Editing a nanobody against a bacterial DUF4258 domain-containing protein

Target, a bacterial DUF4258 domain-containing protein: MKIKFSFHAIERIKERGIEKSIIFDAIASPDKMETSSVKSDRFLFKKIYFNLQHKRDHLLIIVCEKEEDVLKVITIIDTSKISKHF

Starting nanobody, numbered sequentially along the chain: QVQLVESGGGVVQPGRSLRLSCAASGSTSSINAMGWYRQAPGKQRELVASINIITGGINYADSVKGRFTISRDNSKNTMYLQMNSLKPEDTAVYYCYANAFGSISPNTYKPTTYWGQGTQVTVSS

Modelled complex:
């Protein structure tokens, strides 16, 4: 299965300064994974990681859609409000 | 491409120790996880120990917890498995593995699992 980043996801990753290795870790070893009840091919990968810039834990959410043999990263969400969004 | 070479297997008596090594070469910067699987005759391959290269997180199978220790030497791209208090049920071919995300075009990546050739560990009286 291939992983492809949308233009929007790339800009969000750059904007937030998140290393791609952390994105790949969230996809490979998520703390929680959810599927949409409305859109069955949409997946959320949730990973708690230590953000070095802010020196605290953040929740990373990777929003993906599966199309045949491709997992497309649509966007990412990076938040310090872990309990609200986990 | 990633190449993995295991060493350190052998024949030992119950209660003794062995240390396995796994040397990684090639495109090692794309590796996000490494570890060990084992396969005994007539059984399915089972996870023994893993280390998350990104977080440093370590996981062990219940059957080896407290007896086996996984570790890495980043400067040598080498992973180790220290196996203490060996039992006959630890007899298996031990395989090093690595999970990697290789770029195949701009913004597209392919997750790949690489395997070593295996090293035999035999615990027998």
């Amino acid at each position: 299965m291939k992983i492809k980043f949308s233009f929007h996801a790339i800009e969000r990753i750059k904007e937030r300064g998140i290393e791609k290795s952390i994105i790949f870790d969230a996809i490979a070893s998520p703390d929680k994974m959810e599927t949409s009840s409305v859109k069955s091919d949409r997946f959320l990968f949730k990973k708690i990681y230590f953000n070095l810039q802010h020196k605290r834990d953040h929740l990373l959410i990777i929003v993906c859609e599966k199309e045949e043999d491709v997992l497309k990263v649509i966007t990412i969400i990076d938040t310090s409000k872990i309990s609200k969004h986990f | 491409q990633v190449q993995l070479v295991e060493s350190g297997g052998g024949v030992v008596q119950p209660g003794r120790s062995l240390r396995l090594s796994c040397a990684a070469s090639g495109s090692t910067s794309s590796i996000n996880a490494m570890g060990w699987y084992r396969q005994a005759p007539g059984k399915q391959r089972e996870l023994v120990a893993s280390i998350n290269i990104i977080t440093g997180g370590i996981n062990y199978a219940d059957s080896v917890k407290g007896r086996f220790t996984i570790s890495r030497d980043n400067s040598k791209n080498t992973m180790y498995l220290q196996m203490n208090s060996l039992k006959p049920e630890d007899t298996a071919v031990y395989y090093c593995y690595a999970n990697a995300f290789g770029s195949i075009s701009p913004n597209t990546y392919k997750p790949t699992t690489y395997w070593g050739q295996g090293t035999q560990v035999t615990v027998s009286s």

All structures and binding effects here are computed predictions, and none is an experimental finding.

Q: How does the nanobody mutant Y109→F stack up against the starting sequence on predicted binding?

A: Far behind it. In CDR3, Y109 makes a backbone hydrogen bond with target I3, rests against target F5, K20 and F24, and hydrogen-bonds to K20. Phenylalanine keeps the ring and drops only the hydroxyl, yet the mutant cannot be placed reliably on the target. This suggests that the hydroxyl matters in the starting design, which remains the parent sequence.

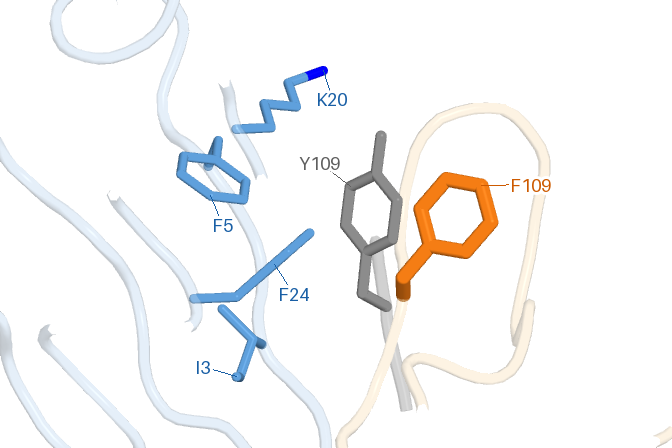
Y109→F overlaid on the parent pose near target I3, F5, K20 and F24, with the old side chain gray, the new one orange and target residues blue. These views use one predicted model apiece and draw its polar contacts as dashes; the discussion ignores those that don't recur across predictions.

Q: Are I54→V and I104→V together likely to hurt the interaction with the target?

A: No, they are predicted to help. In CDR2, I54 lies against target S21 and D25, and the shorter valine keeps both while adding I22 on the same helix. In CDR3, V104 only grazes target K2, where I104 sat firmly, and binder T108 now settles against that lysine. Smaller side chains may let the loops seat better, though neither edit can be credited alone. Both enter the parent sequence.

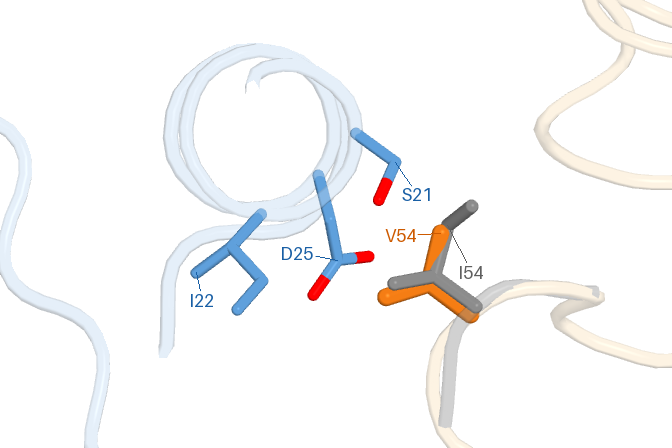
I54→V beside target S21, I22 and D25.

Q: Is the predicted effect of S30→N with N52→K on affinity positive, negative or null?

A: Strongly negative. S30 in CDR1 has no steady contact in this parent, while N52 in CDR2 hydrogen-bonds to target D25. Lysine might seem a natural partner for aspartate, but no convincing complex emerges. It may be too long to replace the asparagine, although S30→N could share the blame. Neither edit is kept.

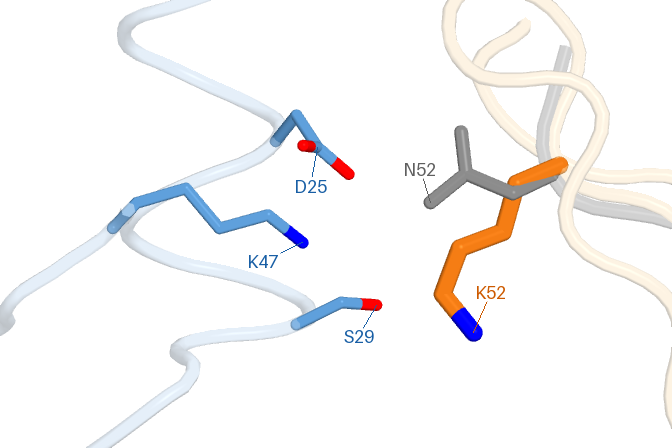
N52→K overlaid on the parent pose, with target D25, S29 and K47.

Q: In predicted binding, is T108→V an improvement or a regression over the parent sequence?

A: Neither; it performs about on par. T108 in CDR3 leans on target K2, and the similarly shaped valine keeps that contact and also reaches target K4. The threonine hydroxyl appears dispensable, but the added contact brings no clear gain. The parent sequence keeps T108.

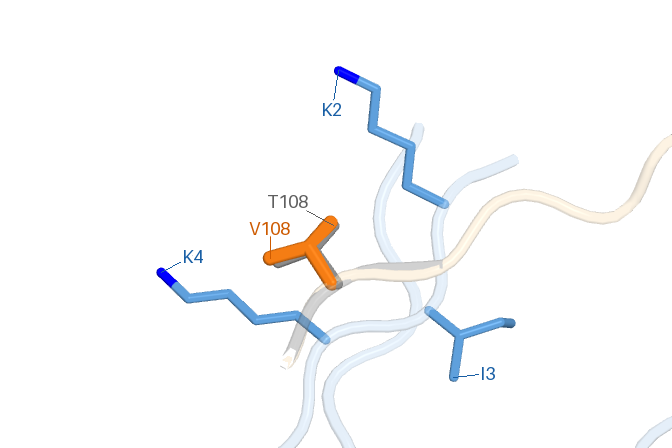
T108→V beside target K2, I3 and K4.

Q: Do T55→I and N107→G compromise recognition of the target?

A: Yes, severely, according to the prediction. T55 in CDR2 only brushes target D25 and K47. N107 in CDR3 pairs its backbone with target F5, a strand residue, and rests on target I10. The mutant has no dependable binding position. Glycine could loosen the paired backbone, or isoleucine could sit badly beside the charged residues; this mutant cannot separate the two. Both edits are dropped.

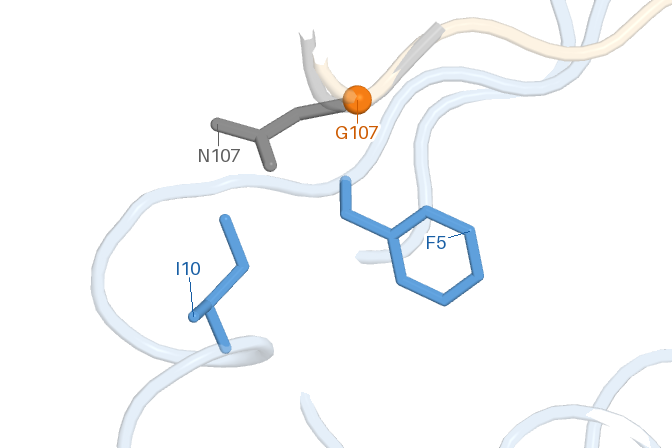
N107→G beside target F5 and I10.

Q: How would you characterise the predicted binding outcome of N52→S?

A: Greatly impaired binding. This edit alone replaces the amide that hydrogen-bonds to target D25, and the nanobody no longer finds a clear place on the target. Serine is polar too, but probably too short to make the same bond. N52 stays.

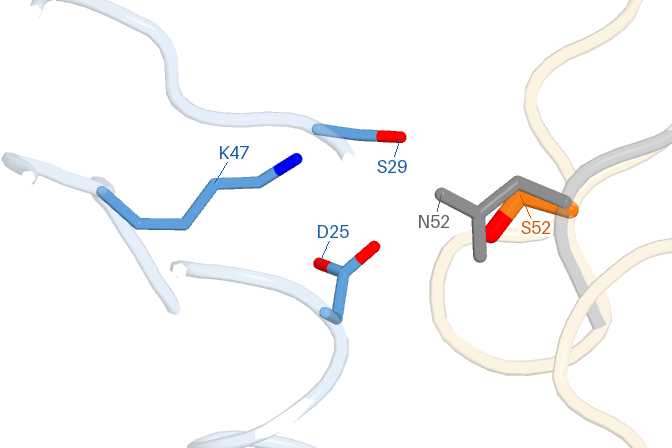
N52→S overlaid on the parent pose, with target D25, S29 and K47.

Q: How does the mutant with T55→V and Y109→D stack up against the parent sequence?

A: Far behind it in predicted binding. T55 has only light contact with target D25 and K47, whereas Y109 lies against target F5, K20 and F24. No reliable complex is found after the edits. Aspartate could in principle pair with K20, but it gives up the aromatic ring. Given the earlier sensitivity of Y109, that edit is the likelier cause, though it is not isolated here. Neither edit is kept.

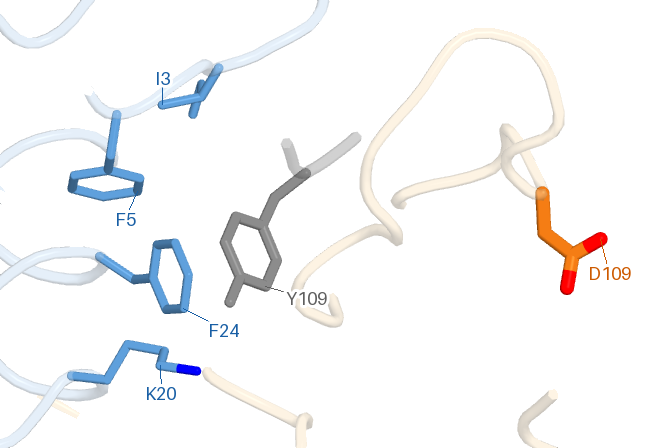
Y109→D overlaid on the parent pose, with target I3, F5, K20 and F24.

Q: Could you tell me whether F101→L is likely to hurt the interaction?

A: No, it is predicted to help a great deal. F101 in CDR3 contacts target I3, F24 and A28, and leucine keeps only F24. The gains appear in CDR1: binder S29 forms a backbone hydrogen bond with target S21, and binder N32 meets target F24 and hydrogen-bonds to D25. Meanwhile, binder Y109 loses its hydrogen bond to target K20 and its contact with F24, so neither is essential in this arrangement. The smaller side chain plausibly lets CDR1 close in on the target helix. L101 joins V54 and V104 in the parent sequence.

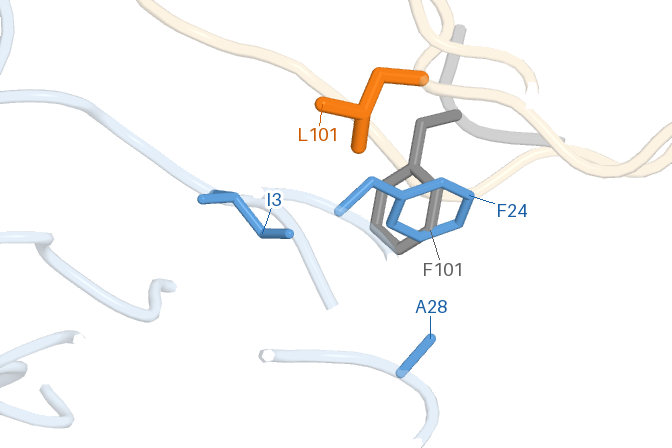
F101→L beside target I3, F24 and A28.

Q: Is the effect of S30→H on computed affinity positive, negative or null?

A: Negative, by a wide margin. In the current parent sequence, S30 sits against target K20. Histidine keeps that contact, and binder Y109 gains one with the same lysine, so the contacts do not explain the drop. A bulky ring may simply be awkward where CDR1 approaches the helix. S30 stays.

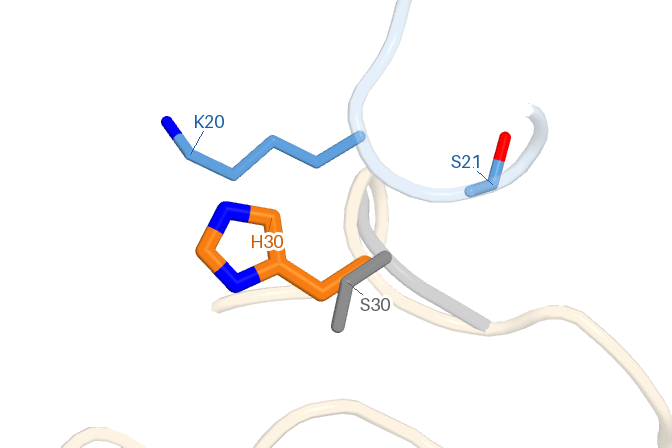
S30→H beside target K20 and S21.

Q: Is the mutant with N52→E and N107→Y an improvement or a regression in modelled binding?

A: A large regression. In the parent, N52 bonds to target D25 and N107 engages target F5 and I10, but the mutant's placement is too uncertain to assign contacts. Glutamate would put a negative charge near D25, and tyrosine may be too large beside I10. Either could be responsible, and both are discarded.

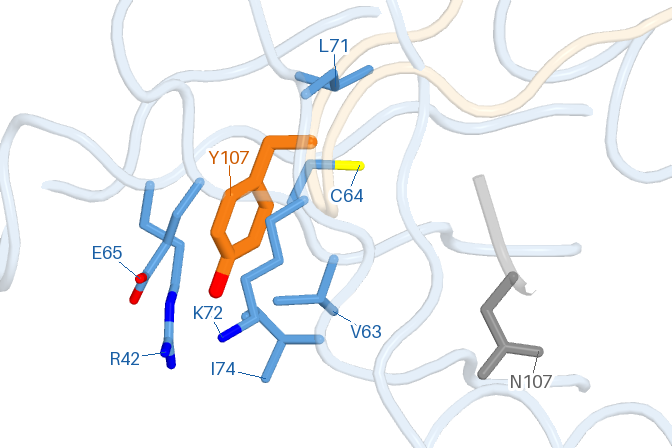
N107→Y overlaid on the parent pose, with target R42, V63, C64, E65, L71, K72 and I74.

Q: Do S30→N and N32→I compromise recognition of the target?

A: Yes, predicted recognition suffers badly. Both edits fall in CDR1, where S30 touches target K20 and N32 lies against target F24 and D25, hydrogen-bonding to the latter. No trustworthy bound arrangement remains. An isoleucine side chain cannot donate that bond, which is a reasonable explanation, but the larger residue at position 30 may also contribute. The parent sequence is unchanged.

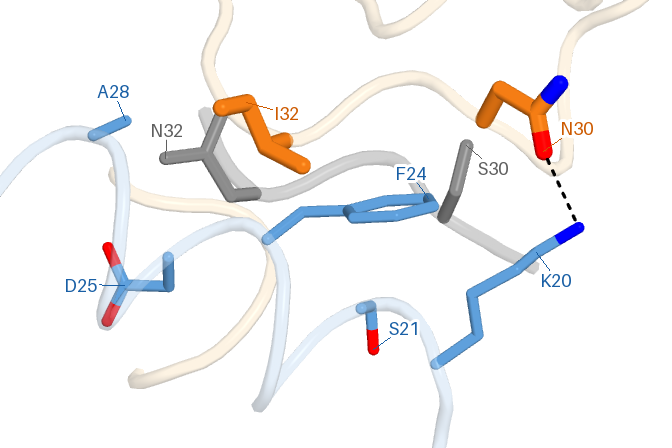
N32→I and S30→N beside target K20, S21, F24, D25 and A28.

Q: What binding outcome is predicted for S30→N with N107→G?

A: Heavily impaired binding. N30 only skims target K20 and F24, where serine sat firmly on K20. G107 keeps the backbone hydrogen bond with target F5 but has no side chain to reach I10. Binder Y109 regains its hydrogen bond to target K20 without rescuing the mutant. Looser contact at either edited position could account for the loss, and neither edit is carried forward.

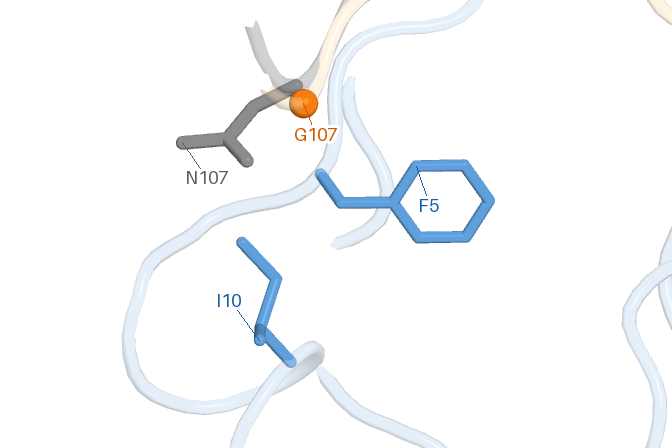
N107→G with target F5 and I10.

Q: How does the mutant with S30→V and N107→I compare with the parent sequence on expected binding?

A: It falls far behind. I107 preserves the contacts with target F5 and I10 and adds K4. V30, however, leaves target K20 and makes only glancing contact with S21 and F24, while binder S29 loses its backbone bond to target S21. This points toward a disturbed CDR1, although it does not clear I107. Both edits are dropped.

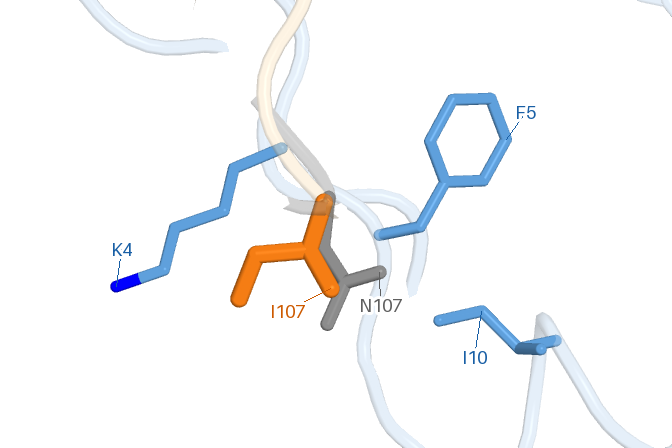
N107→I beside target K4, F5 and I10.

Q: Is V54→W likely to hurt the interaction with the target?

A: Yes, it is predicted to hurt it greatly. Valine fits against target S21, I22 and D25, and with tryptophan the nanobody has no well-defined place on the target. Isoleucine and valine are both accommodated here, so the large indole ring probably exceeds the room between CDR2 and the helix. V54 stays.

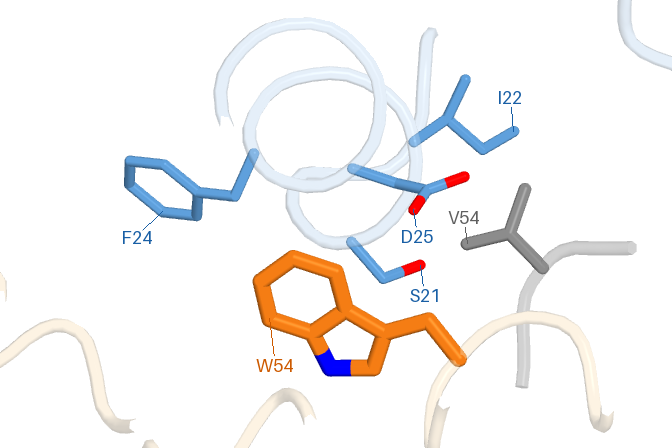
V54→W beside target S21, I22, F24 and D25.

Q: Is the modelled effect of N99→L on affinity positive, negative or null?

A: Sharply negative. N99 in CDR3 only brushes target F24. Leucine lightly touches target F24, D25 and A28, and the nanobody shifts. Binder N32 and N52 gain hydrogen bonds to the backbone of target S21, but binder S29 loses its own. N32 also stops packing against target D25, and binder V54 leaves target I22. Position 99 seems to influence how the loops sit despite its faint direct contact. The edit is not kept.

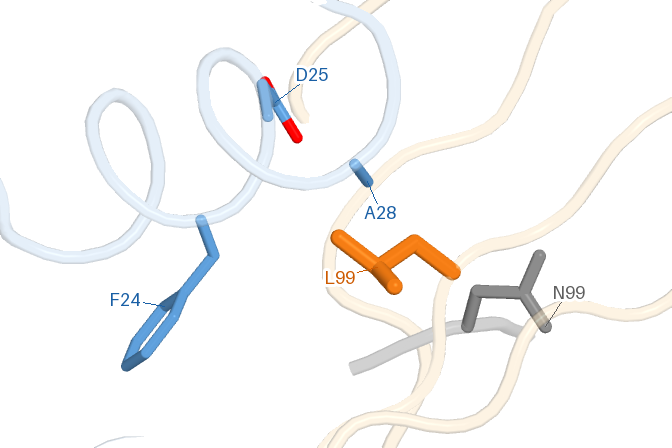
N99→L beside target F24, D25 and A28.

Q: In predicted binding, is N99→Q an improvement or a regression?

A: A major regression. Glutamine keeps the amide and adds a methylene, grazing target A28 as well as F24, and binder Y109 recovers its hydrogen bond to target K20. These small changes do not explain the result. Together with the leucine mutant, it suggests that asparagine's particular size and shape matter. N99 stays.

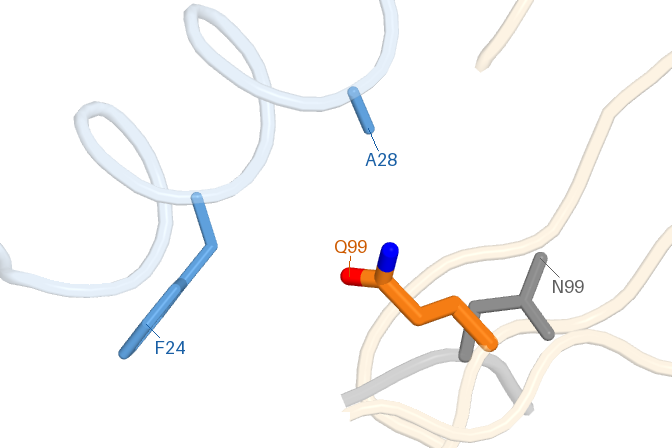
N99→Q beside target F24 and A28.

Q: Does A100→I compromise recognition of the target?

A: Yes, recognition is predicted to be much poorer. A100 in CDR3 just reaches target F24, whereas isoleucine makes no lasting contact and the nanobody moves. Binder N32 and N52 gain hydrogen bonds to target S21, but N32 no longer rests on target F24 and D25, and the backbone bond between binder S29 and target S21 disappears. As with N99→L, a bulkier hydrophobic residue seems to push CDR1 out of place. The parent sequence keeps A100.

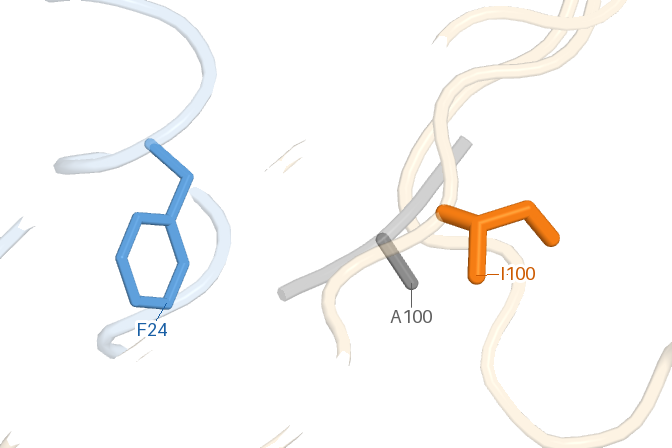
A100→I beside target F24.

The best design overall carries I54→V, F101→L and I104→V. It is predicted to bind far better than the starting nanobody, and its interface is modelled with confidence.

Final sequence: QVQLVESGGGVVQPGRSLRLSCAASGSTSSINAMGWYRQAPGKQRELVASINIVTGGINYADSVKGRFTISRDNSKNTMYLQMNSLKPEDTAVYYCYANALGSVSPNTYKPTTYWGQGTQVTVSS

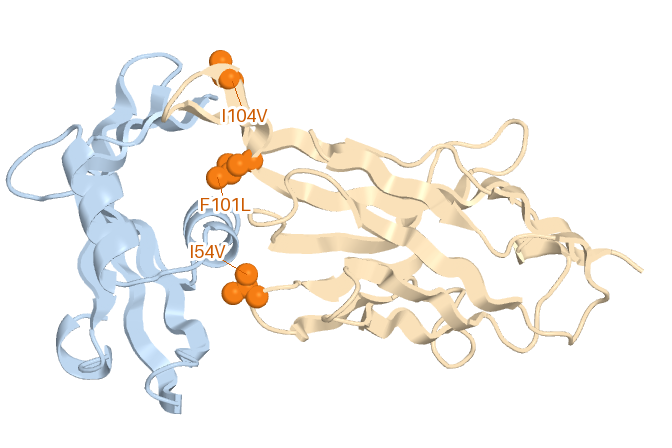
The whole final complex, with the target pale blue, the nanobody pale orange and the side chains that differ from the start as orange spheres.

The predictions favor a binder that engages both the target's N-terminal strand and its helix from K20 to A28. Along the strand, binder N107 and Y109 pair their backbones with target F5 and I3, respectively. N107 also rests on target I10, T108 on target K2, and P111 on target I3 and F24. Tyrosine is favored at 109, where even phenylalanine fares badly in the starting design, while 108 accepts threonine or valine. Asparagine is the safest choice at 107, although it is never edited alone.

Along the helix, the predictions favor compact side chains. Binder N32 and N52 offer neutral amides to target D25, a small serine at 30 sits on target K20, and the backbone of binder S29 bonds to target S21. Modest hydrophobic residues complete the fit, with valine at 54 against target S21, I22 and D25, and leucine at 101 against target F24.

The predictions argue against large rings at binder positions 30, 54 and 101, against replacing N52, and against enlarging N99 or A100. They also show that an added contact is no guarantee of a gain: edits that appear to unseat CDR1 from the helix fare poorly even when new hydrogen bonds form.